Researcher: The surface this binder covers is a set of strands and neighbouring loops on 5-hydroxyisourate hydrolase from Kushneria.

The target sequence is: MATLTTRVLDQYNGIAVKGMVVSLEAYGEEEPITTLHTNVCGELEDVLLQEGSGGHYRLVYHVRDYFLGQGVDCPLFDRVPVELTLSSGTSEVIVLLVSPWGYSIHRDSRSCHGGRVPARR

The starting minibinder, 82 residues long, is: SNLMVRRAKEDLETFKKFDKAVAGNEEIEQQVLKNEEDFSWEDFEEMKRIMKENYPDFDMEASFEIKGGKVEVVFRLKRKKN

The two are predicted to dock like this:
């Protein structure tokens, strides 16, 4: 079993990205395994890949659609594909920071267990 | 024109707001896009300097590709090993 967690942050507006469409695809397949939406914290629920617990995957973030919904055009790019390889018994965390002129993909490969950033009480 | 440099500085200011969200990162891939007619070697060199100053714990490779009238500037950073 492999777990994938991701968060999307809007560098242009300085906020977490709510309501962004993110498609999960198996590498080499044209149809997505599932389509997800970011919550008010910019996070997806943990994605459990129960079949085989690993493999080669692609996340597709629909960044331009998000910015258009914010009243901001993003004419230089549309969607951001992020390729990843998941191993059985591990969790991967990807944080995507976006603006209308670029993006950055931050991978935390030293995390012992991925998932949501724990809430503090 | 220094629009790319100005935008990079604005992104870095907003990045400070998110620094806890990315504090454990081992690798960063940053893409900056612009129209080809706006690309300048001087701006590319200034961007490299700004990135090196703001990510001192990372080794950085910088490149660009011109495709379809657009320039994709790519910074690939890997955290330095001790």
């Amino acid at each position: 079993m492999a777990t994938l967690t991701t968060r999307v942050l809007d560098q242009y507006n300085g906020i977490a990205v709510k309501g962004m469409v993110v498609s999960l695809e198996a590498y080499g397949e044209e149809e997505p395994i599932t389509t997800l939406h970011t919550n008010v914290c910019g996070e997806l629920e943990d994605v459990l890949l129960q079949e085989g617990s690993g493999g080669h995957y692609r996340l597709v973030y629909h960044v331009r659609d998000y910015f258009l919904g914010q009243g901001v055009d993003c004419p230089l790019f549309d969607r951001v594909p992020v390729e990843l390889t998941l191993s059985s018994g591990t969790s991967e965390v990807i944080v995507l920071l976006v603006s209308p002129w670029g993006y950055s993909i931050h991978r935390d490969s030293r995390s012992c267990h991925g998932g949501r950033v724990p809430a503090r009480r | 024109s220094n629009l790319m440099v100005r935008r990079a500085k604005e992104d870095l200011e907003t990045f400070k707001k998110f620094d806890k969200a990315v504090a454990g990162n081992e690798e960063i891939e940053q893409q900056v896009l612009k129209n080809e007619e706006d690309f300048s070697w001087e701006d590319f060199e200034e961007m490299k300097r700004i990135m090196k100053e703001n990510y001192p714990d990372f080794d950085m490779e910088a490149s660009f590709e011109i495709k379809g009238g657009k320039v994709e500037v790519v910074f690939r950073l890997k955290r330095k090993k001790n």

How do they fit together?

Modeller: All structures and outcomes here are computed, not measured. The binder's first strand pairs backbone to backbone with target Trp101, Tyr103, Ile105 and Arg107. Its first helix lies across target residues including Leu9, Gln11, Val95, Leu97 and His106. Each step makes one replacement in the binder and is compared with the baseline, the best design so far.

Researcher: Does Asn35 to Trp give a stronger binder or a weaker one?

Modeller: A far weaker one, as predicted. Asn35, on the first strand, only grazes target Leu76, and with tryptophan the binder has no reliable placement. The large ring may not fit there.

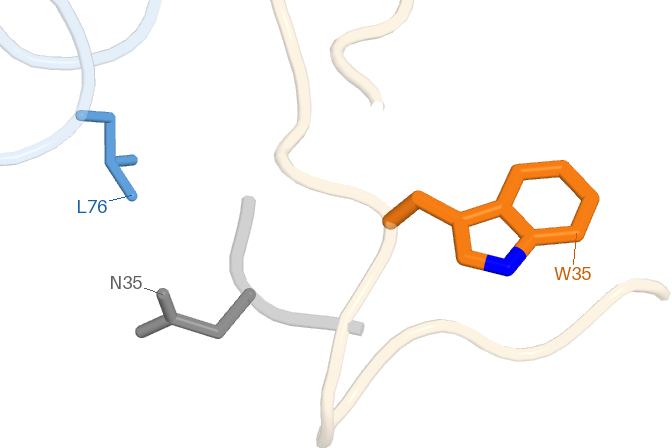
Binder Asn35 to Trp, overlaid on the earlier pose, with the old side chain gray, the new one orange and target Leu76 blue. These views use one predicted model apiece and draw its polar contacts as dashes; the description keeps to bonds found in a majority of the models.

Researcher: Does Glu10 to Leu tend to improve binding or spoil it?

Modeller: It is predicted to spoil it badly. Glu10, on the first helix, just brushes target Trp101, and leucine leaves the binding mode uncertain. So faint a contact does not explain the loss.

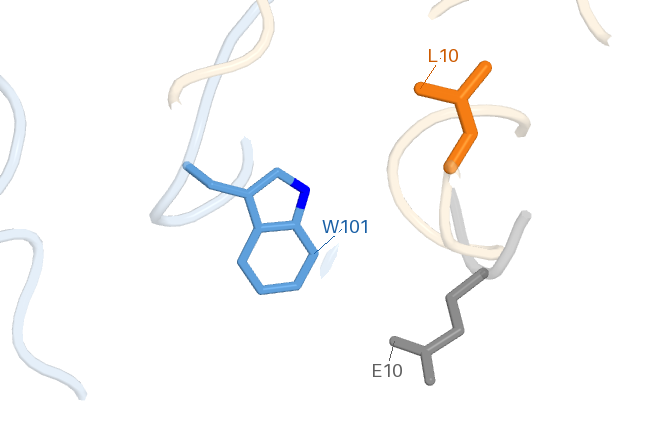
Glu10 to Leu, overlaid on the earlier pose, with target Trp101.

Researcher: Does binding get worse or better with Phe18 to Arg?

Modeller: Far worse, in the prediction. Phe18 reaches from the helix to target Leu9, Asp10, Gln11, Gly14, Ile15 and Leu97. Arginine yields no convincing complex, probably because this partly greasy pocket suits an aromatic ring better than a buried charge.

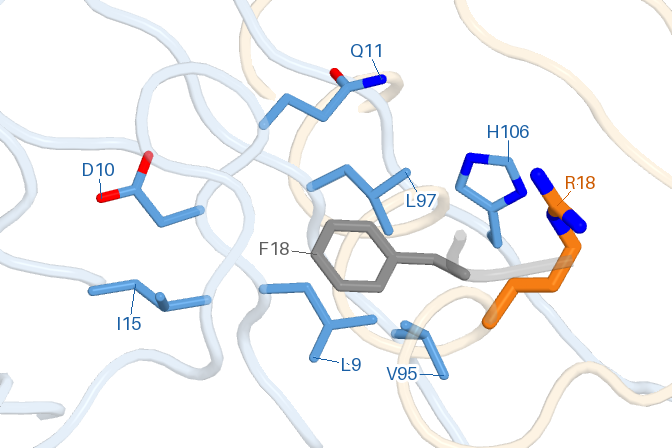
Phe18 to Arg, overlaid on the earlier pose, with target residues including Leu9, Gln11, Ile15 and Leu97.

Researcher: Would Arg79 to Trp make the binder better?

Modeller: Probably not; predicted binding is far worse. Arg79, on the third strand, has no lasting contact with the target, and the variant has no dependable pose. The contacts offer no explanation.

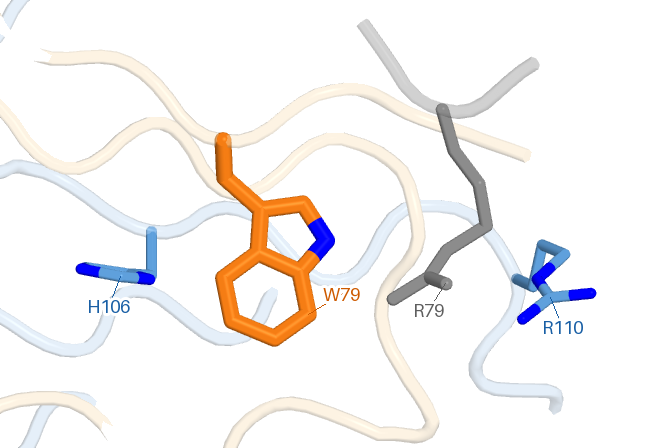
Arg79 to Trp, overlaid on the earlier pose, with target His106 and Arg110.

Researcher: What does Val22 to Asn do to affinity?

Modeller: It sharply reduces the predicted affinity. Val22, on the helix, rests against target Val95 and His106, whereas the variant cannot be placed with confidence. A polar amide probably gives up water here for little in return.

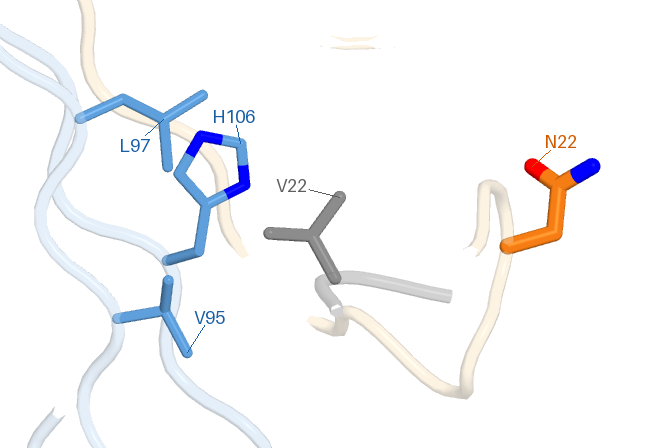
Val22 to Asn, overlaid on the earlier pose, with target Val95, Leu97 and His106.

Researcher: Is the Lys70 to Tyr variant stronger or weaker than the baseline?

Modeller: Weaker, as modelled, so the starting design is still the baseline. Lys70, on the third strand, lies against target Leu76 and hydrogen-bonds to its backbone. Tyrosine keeps no regular contact, though that need not be the whole cause.

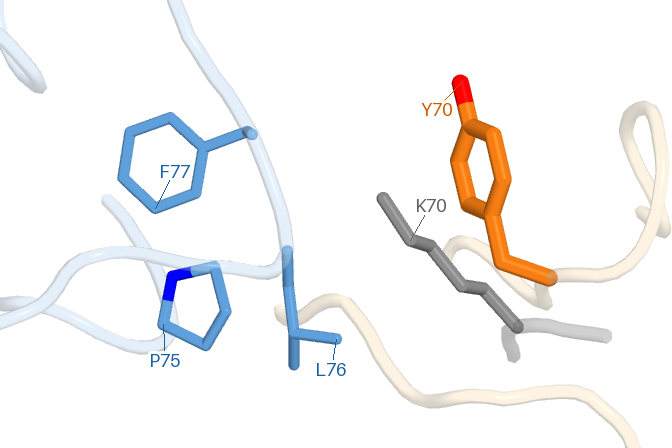
Lys70 to Tyr, with target Pro75, Leu76 and Phe77.

Researcher: Does Asn25 to Ser improve binding or spoil it?

Modeller: It greatly improves predicted binding, and this variant becomes the baseline. In the loop before the first strand, both residues touch target His106 and hydrogen-bond to it. Elsewhere, binder Lys17 stops leaning on target Gly14, and binder Glu26 comes near the similarly charged target Asp108. Neither shift explains a gain; perhaps the smaller serine makes its bond with less strain.

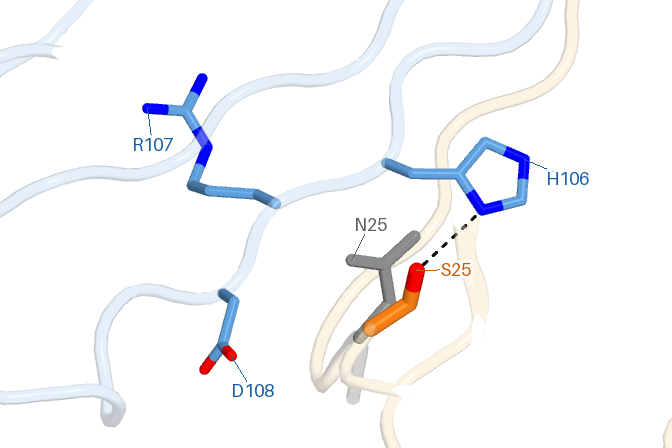
Asn25 to Ser, with target His106, Arg107 and Asp108.

Researcher: Is binding better or worse with Ala21 to Ser?

Modeller: Worse, by prediction, so alanine stays. Ala21, on the helix, lightly touches target Arg7, Leu9 and Val95. Serine adds a hydrogen bond to that arginine, which may not repay the cost of putting a hydroxyl beside nonpolar groups.

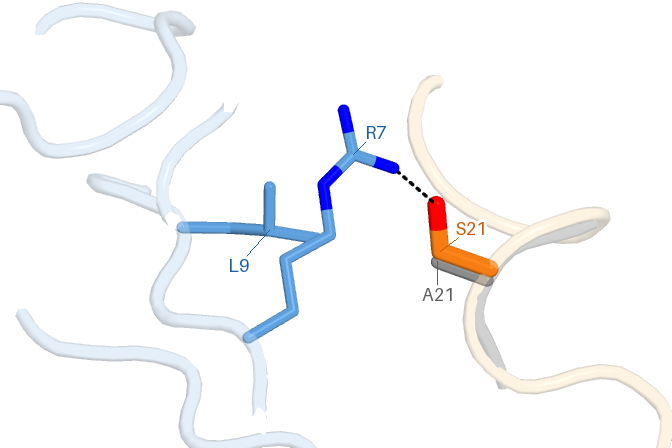
Ala21 to Ser, with target Arg7 and Leu9.

Researcher: Would Phe18 to Tyr improve the binder?

Modeller: Probably not; it is computed to bind worse. Tyrosine still sits against target Leu9, Gln11 and Leu97, but trades packing with Asp10 and Gly14 for hydrogen bonds to the backbones of Asp10 and Ile15. Taken with the arginine result, this suggests that the pocket prefers a wholly nonpolar side chain.

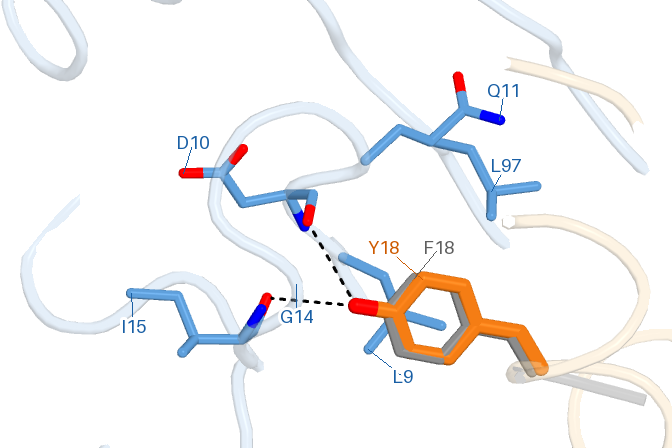
Phe18 to Tyr, with target Leu9, Asp10, Gln11, Gly14, Ile15 and Leu97.

Researcher: How does Thr14 to Asn affect affinity?

Modeller: It leaves predicted affinity about the same, and the baseline keeps threonine. Either residue at this helix position touches target Gln11 and hydrogen-bonds to its backbone, so the amide seems able to stand in for the hydroxyl.

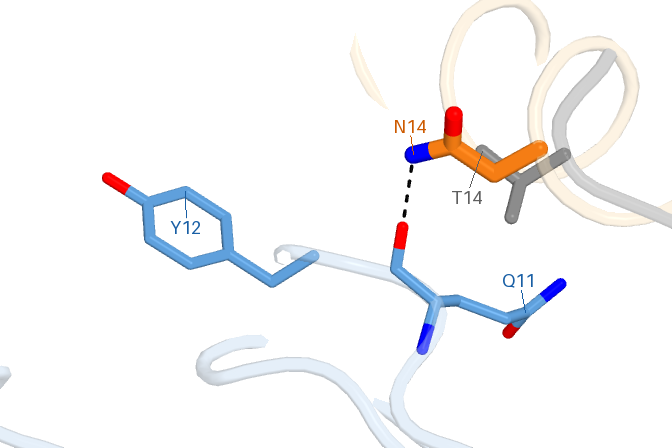
Thr14 to Asn, with target Gln11 and Tyr12.

Researcher: Which describes Ile28 to Leu, stronger or weaker?

Modeller: Weaker, in the prediction. Both side chains reach from the first strand to target His106, so the partner is unchanged. Isoleucine branches nearer the backbone, which may suit the strand or fit the ring better.

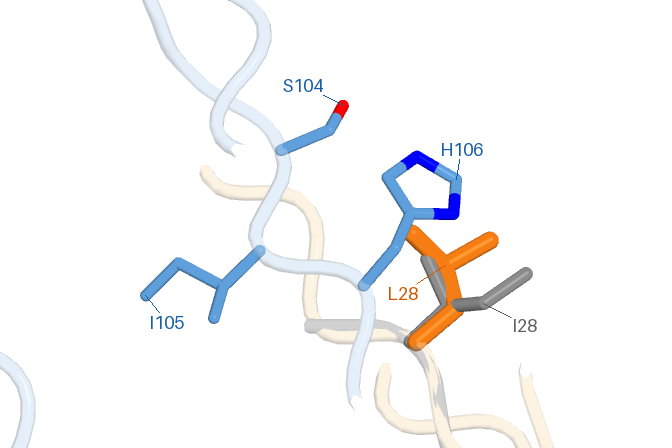
Ile28 to Leu, with target Ser104, Ile105 and His106.

Researcher: Does Ile28 to Asn help binding or harm it?

Modeller: It is expected to harm it severely, so isoleucine stays. Where Ile28 meets target His106, asparagine gives no trustworthy arrangement. Both steps fit a need for nonpolar bulk of a particular shape.

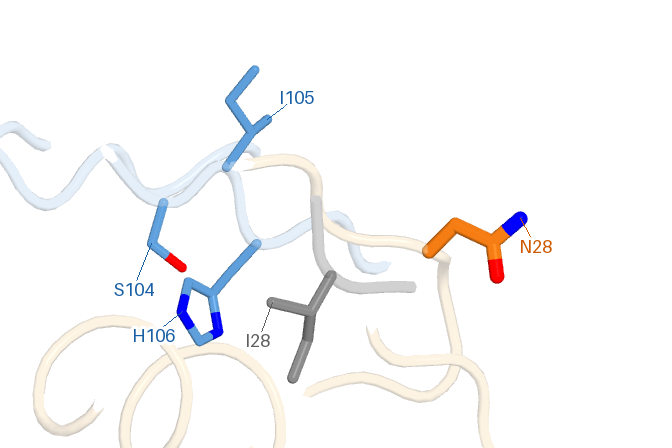
Ile28 to Asn, overlaid on the earlier pose, with target Ser104, Ile105 and His106.

Researcher: Does binding get worse or better with Gln31 to His?

Modeller: Better, as predicted, and His31 joins Ser25 in the baseline. Old and new strand residues alike pair with the backbone of target Tyr103, make a further hydrogen bond to that residue and lie against it. The flat histidine ring may simply match the tyrosine more closely.

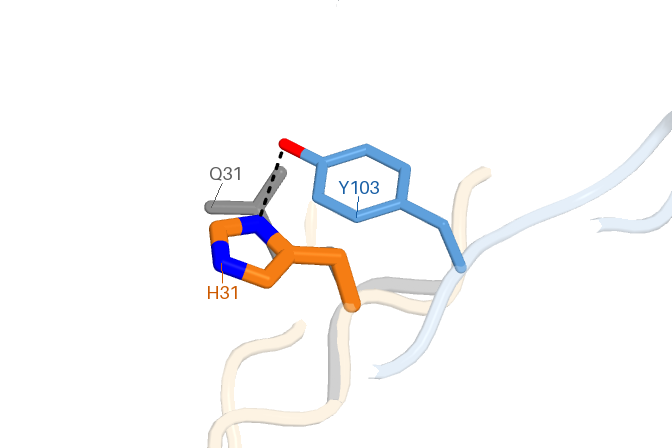
Gln31 to His, with target Tyr103.

Researcher: Would Lys81 to Gln make a better binder?

Modeller: Probably not; modelled binding looks unchanged, and lysine stays. Neither residue holds on to the target from this loop near the chain's end.

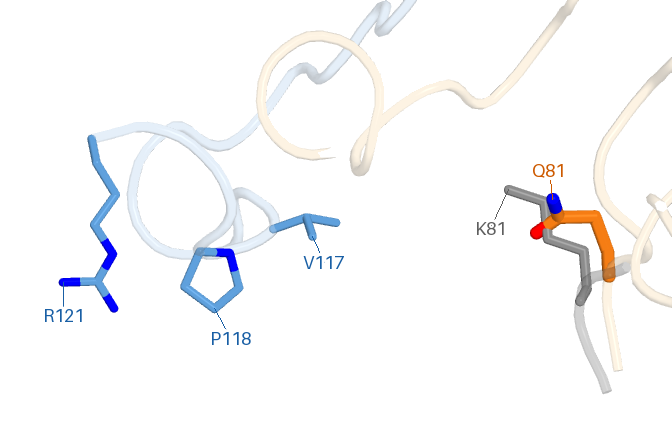
Lys81 to Gln, with target Val117, Pro118 and Arg121.

Researcher: What happens to affinity with Lys34 to Ala?

Modeller: Predicted affinity rises, and Ala34 enters the baseline. This first-strand position only skims target Leu76, before and after. Elsewhere, binder Asp11 gains a backbone hydrogen bond to target Gln11 and a hydrogen bond to target Trp101, both also seen in the starting design. The benefit may therefore be indirect, through how the helix settles.

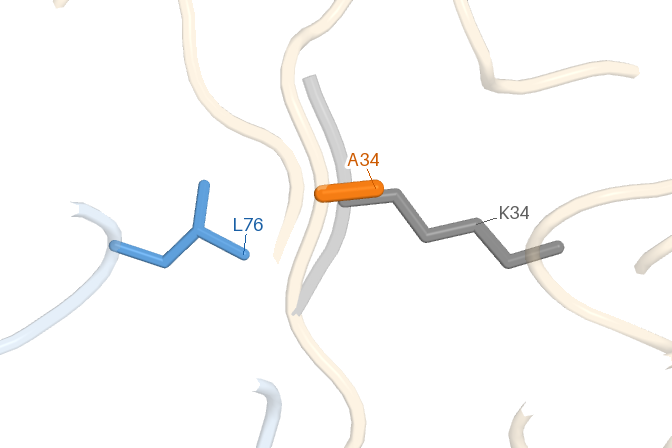
Lys34 to Ala, with target Leu76.

Researcher: Is the binder stronger or weaker with Asn35 to Asp?

Modeller: Neither; it is predicted to bind about equally, so asparagine stays. Both graze target Leu76, although binder Lys70 loses its hydrogen bond to that residue's backbone. Given the tryptophan result, size seems to matter more here than a negative charge.

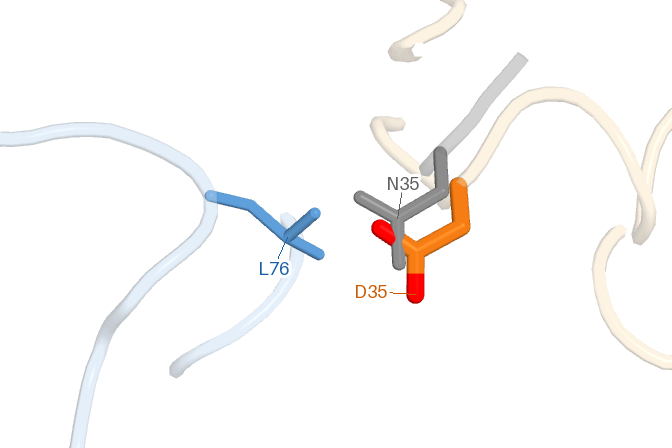
Asn35 to Asp, with target Leu76.

Researcher: Does Lys70 to Leu tend to improve binding or spoil it?

Modeller: The prediction suggests neither, and the baseline stands. Lysine's hydrogen bonds to the backbones of target Pro75 and Leu76 disappear, and leucine only brushes Leu76. Binder Asp11 gains packing against target Gln11, while binder Glu72 loses a hydrogen bond to target Tyr103. Lysine's bonds thus appear dispensable, so tyrosine's poorer showing may reflect its bulk or shape.

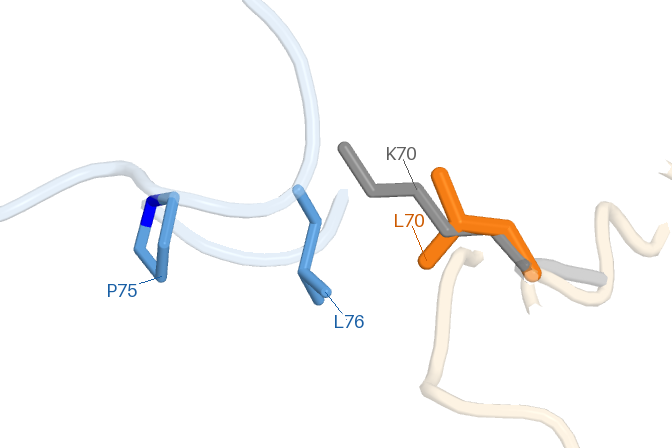
Lys70 to Leu, with target Pro75 and Leu76.

Researcher: Which design ranks best overall?

Modeller: The one carrying Asn25 to Ser, Gln31 to His and Lys34 to Ala. It is predicted to bind far better than the start, with a confidently modelled interface.

Its sequence is: SNLMVRRAKEDLETFKKFDKAVAGSEEIEQHVLANEEDFSWEDFEEMKRIMKENYPDFDMEASFEIKGGKVEVVFRLKRKKN

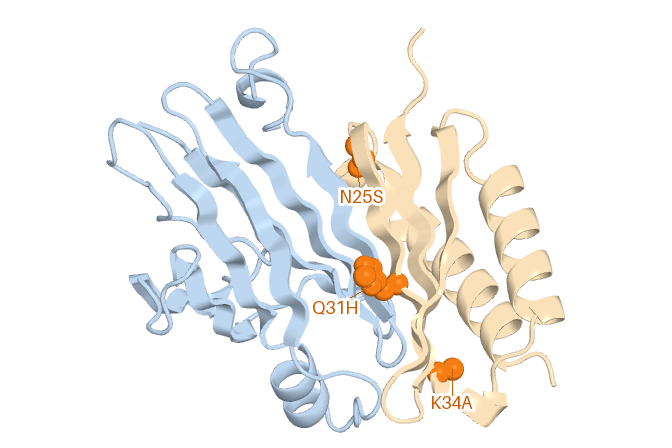
The whole final complex, with the target pale blue, the binder pale orange and the side chains that differ from the start as orange spheres.

Researcher: What does this target want from a binder?

Modeller: The predictions favor a strand paired along the target from Trp101 to Arg107, supported by nonpolar side chains. Binder Phe18 fills the pocket by target Leu9 and Leu97, binder Val22 meets target Val95 and His106, and binder Ile28 rests on the same histidine. Binder Phe15 and Leu33 also pack into the interface, though no step tests them.

Around that core, they favor a small hydrogen-bonding serine at binder position 25, histidine at 31 against target Tyr103, and alanine at 34. Position 14 accepts threonine or asparagine, 35 asparagine or aspartate, and 70 lysine or leucine.

They disfavor added polarity at binder positions 18, 21, 22 and 28, even where it brings a hydrogen bond, as well as leucine at 28 and large aromatics at 35, 70 and 79. They also favor keeping Glu10 over leucine, so a residue that hardly meets the target is not necessarily free to change.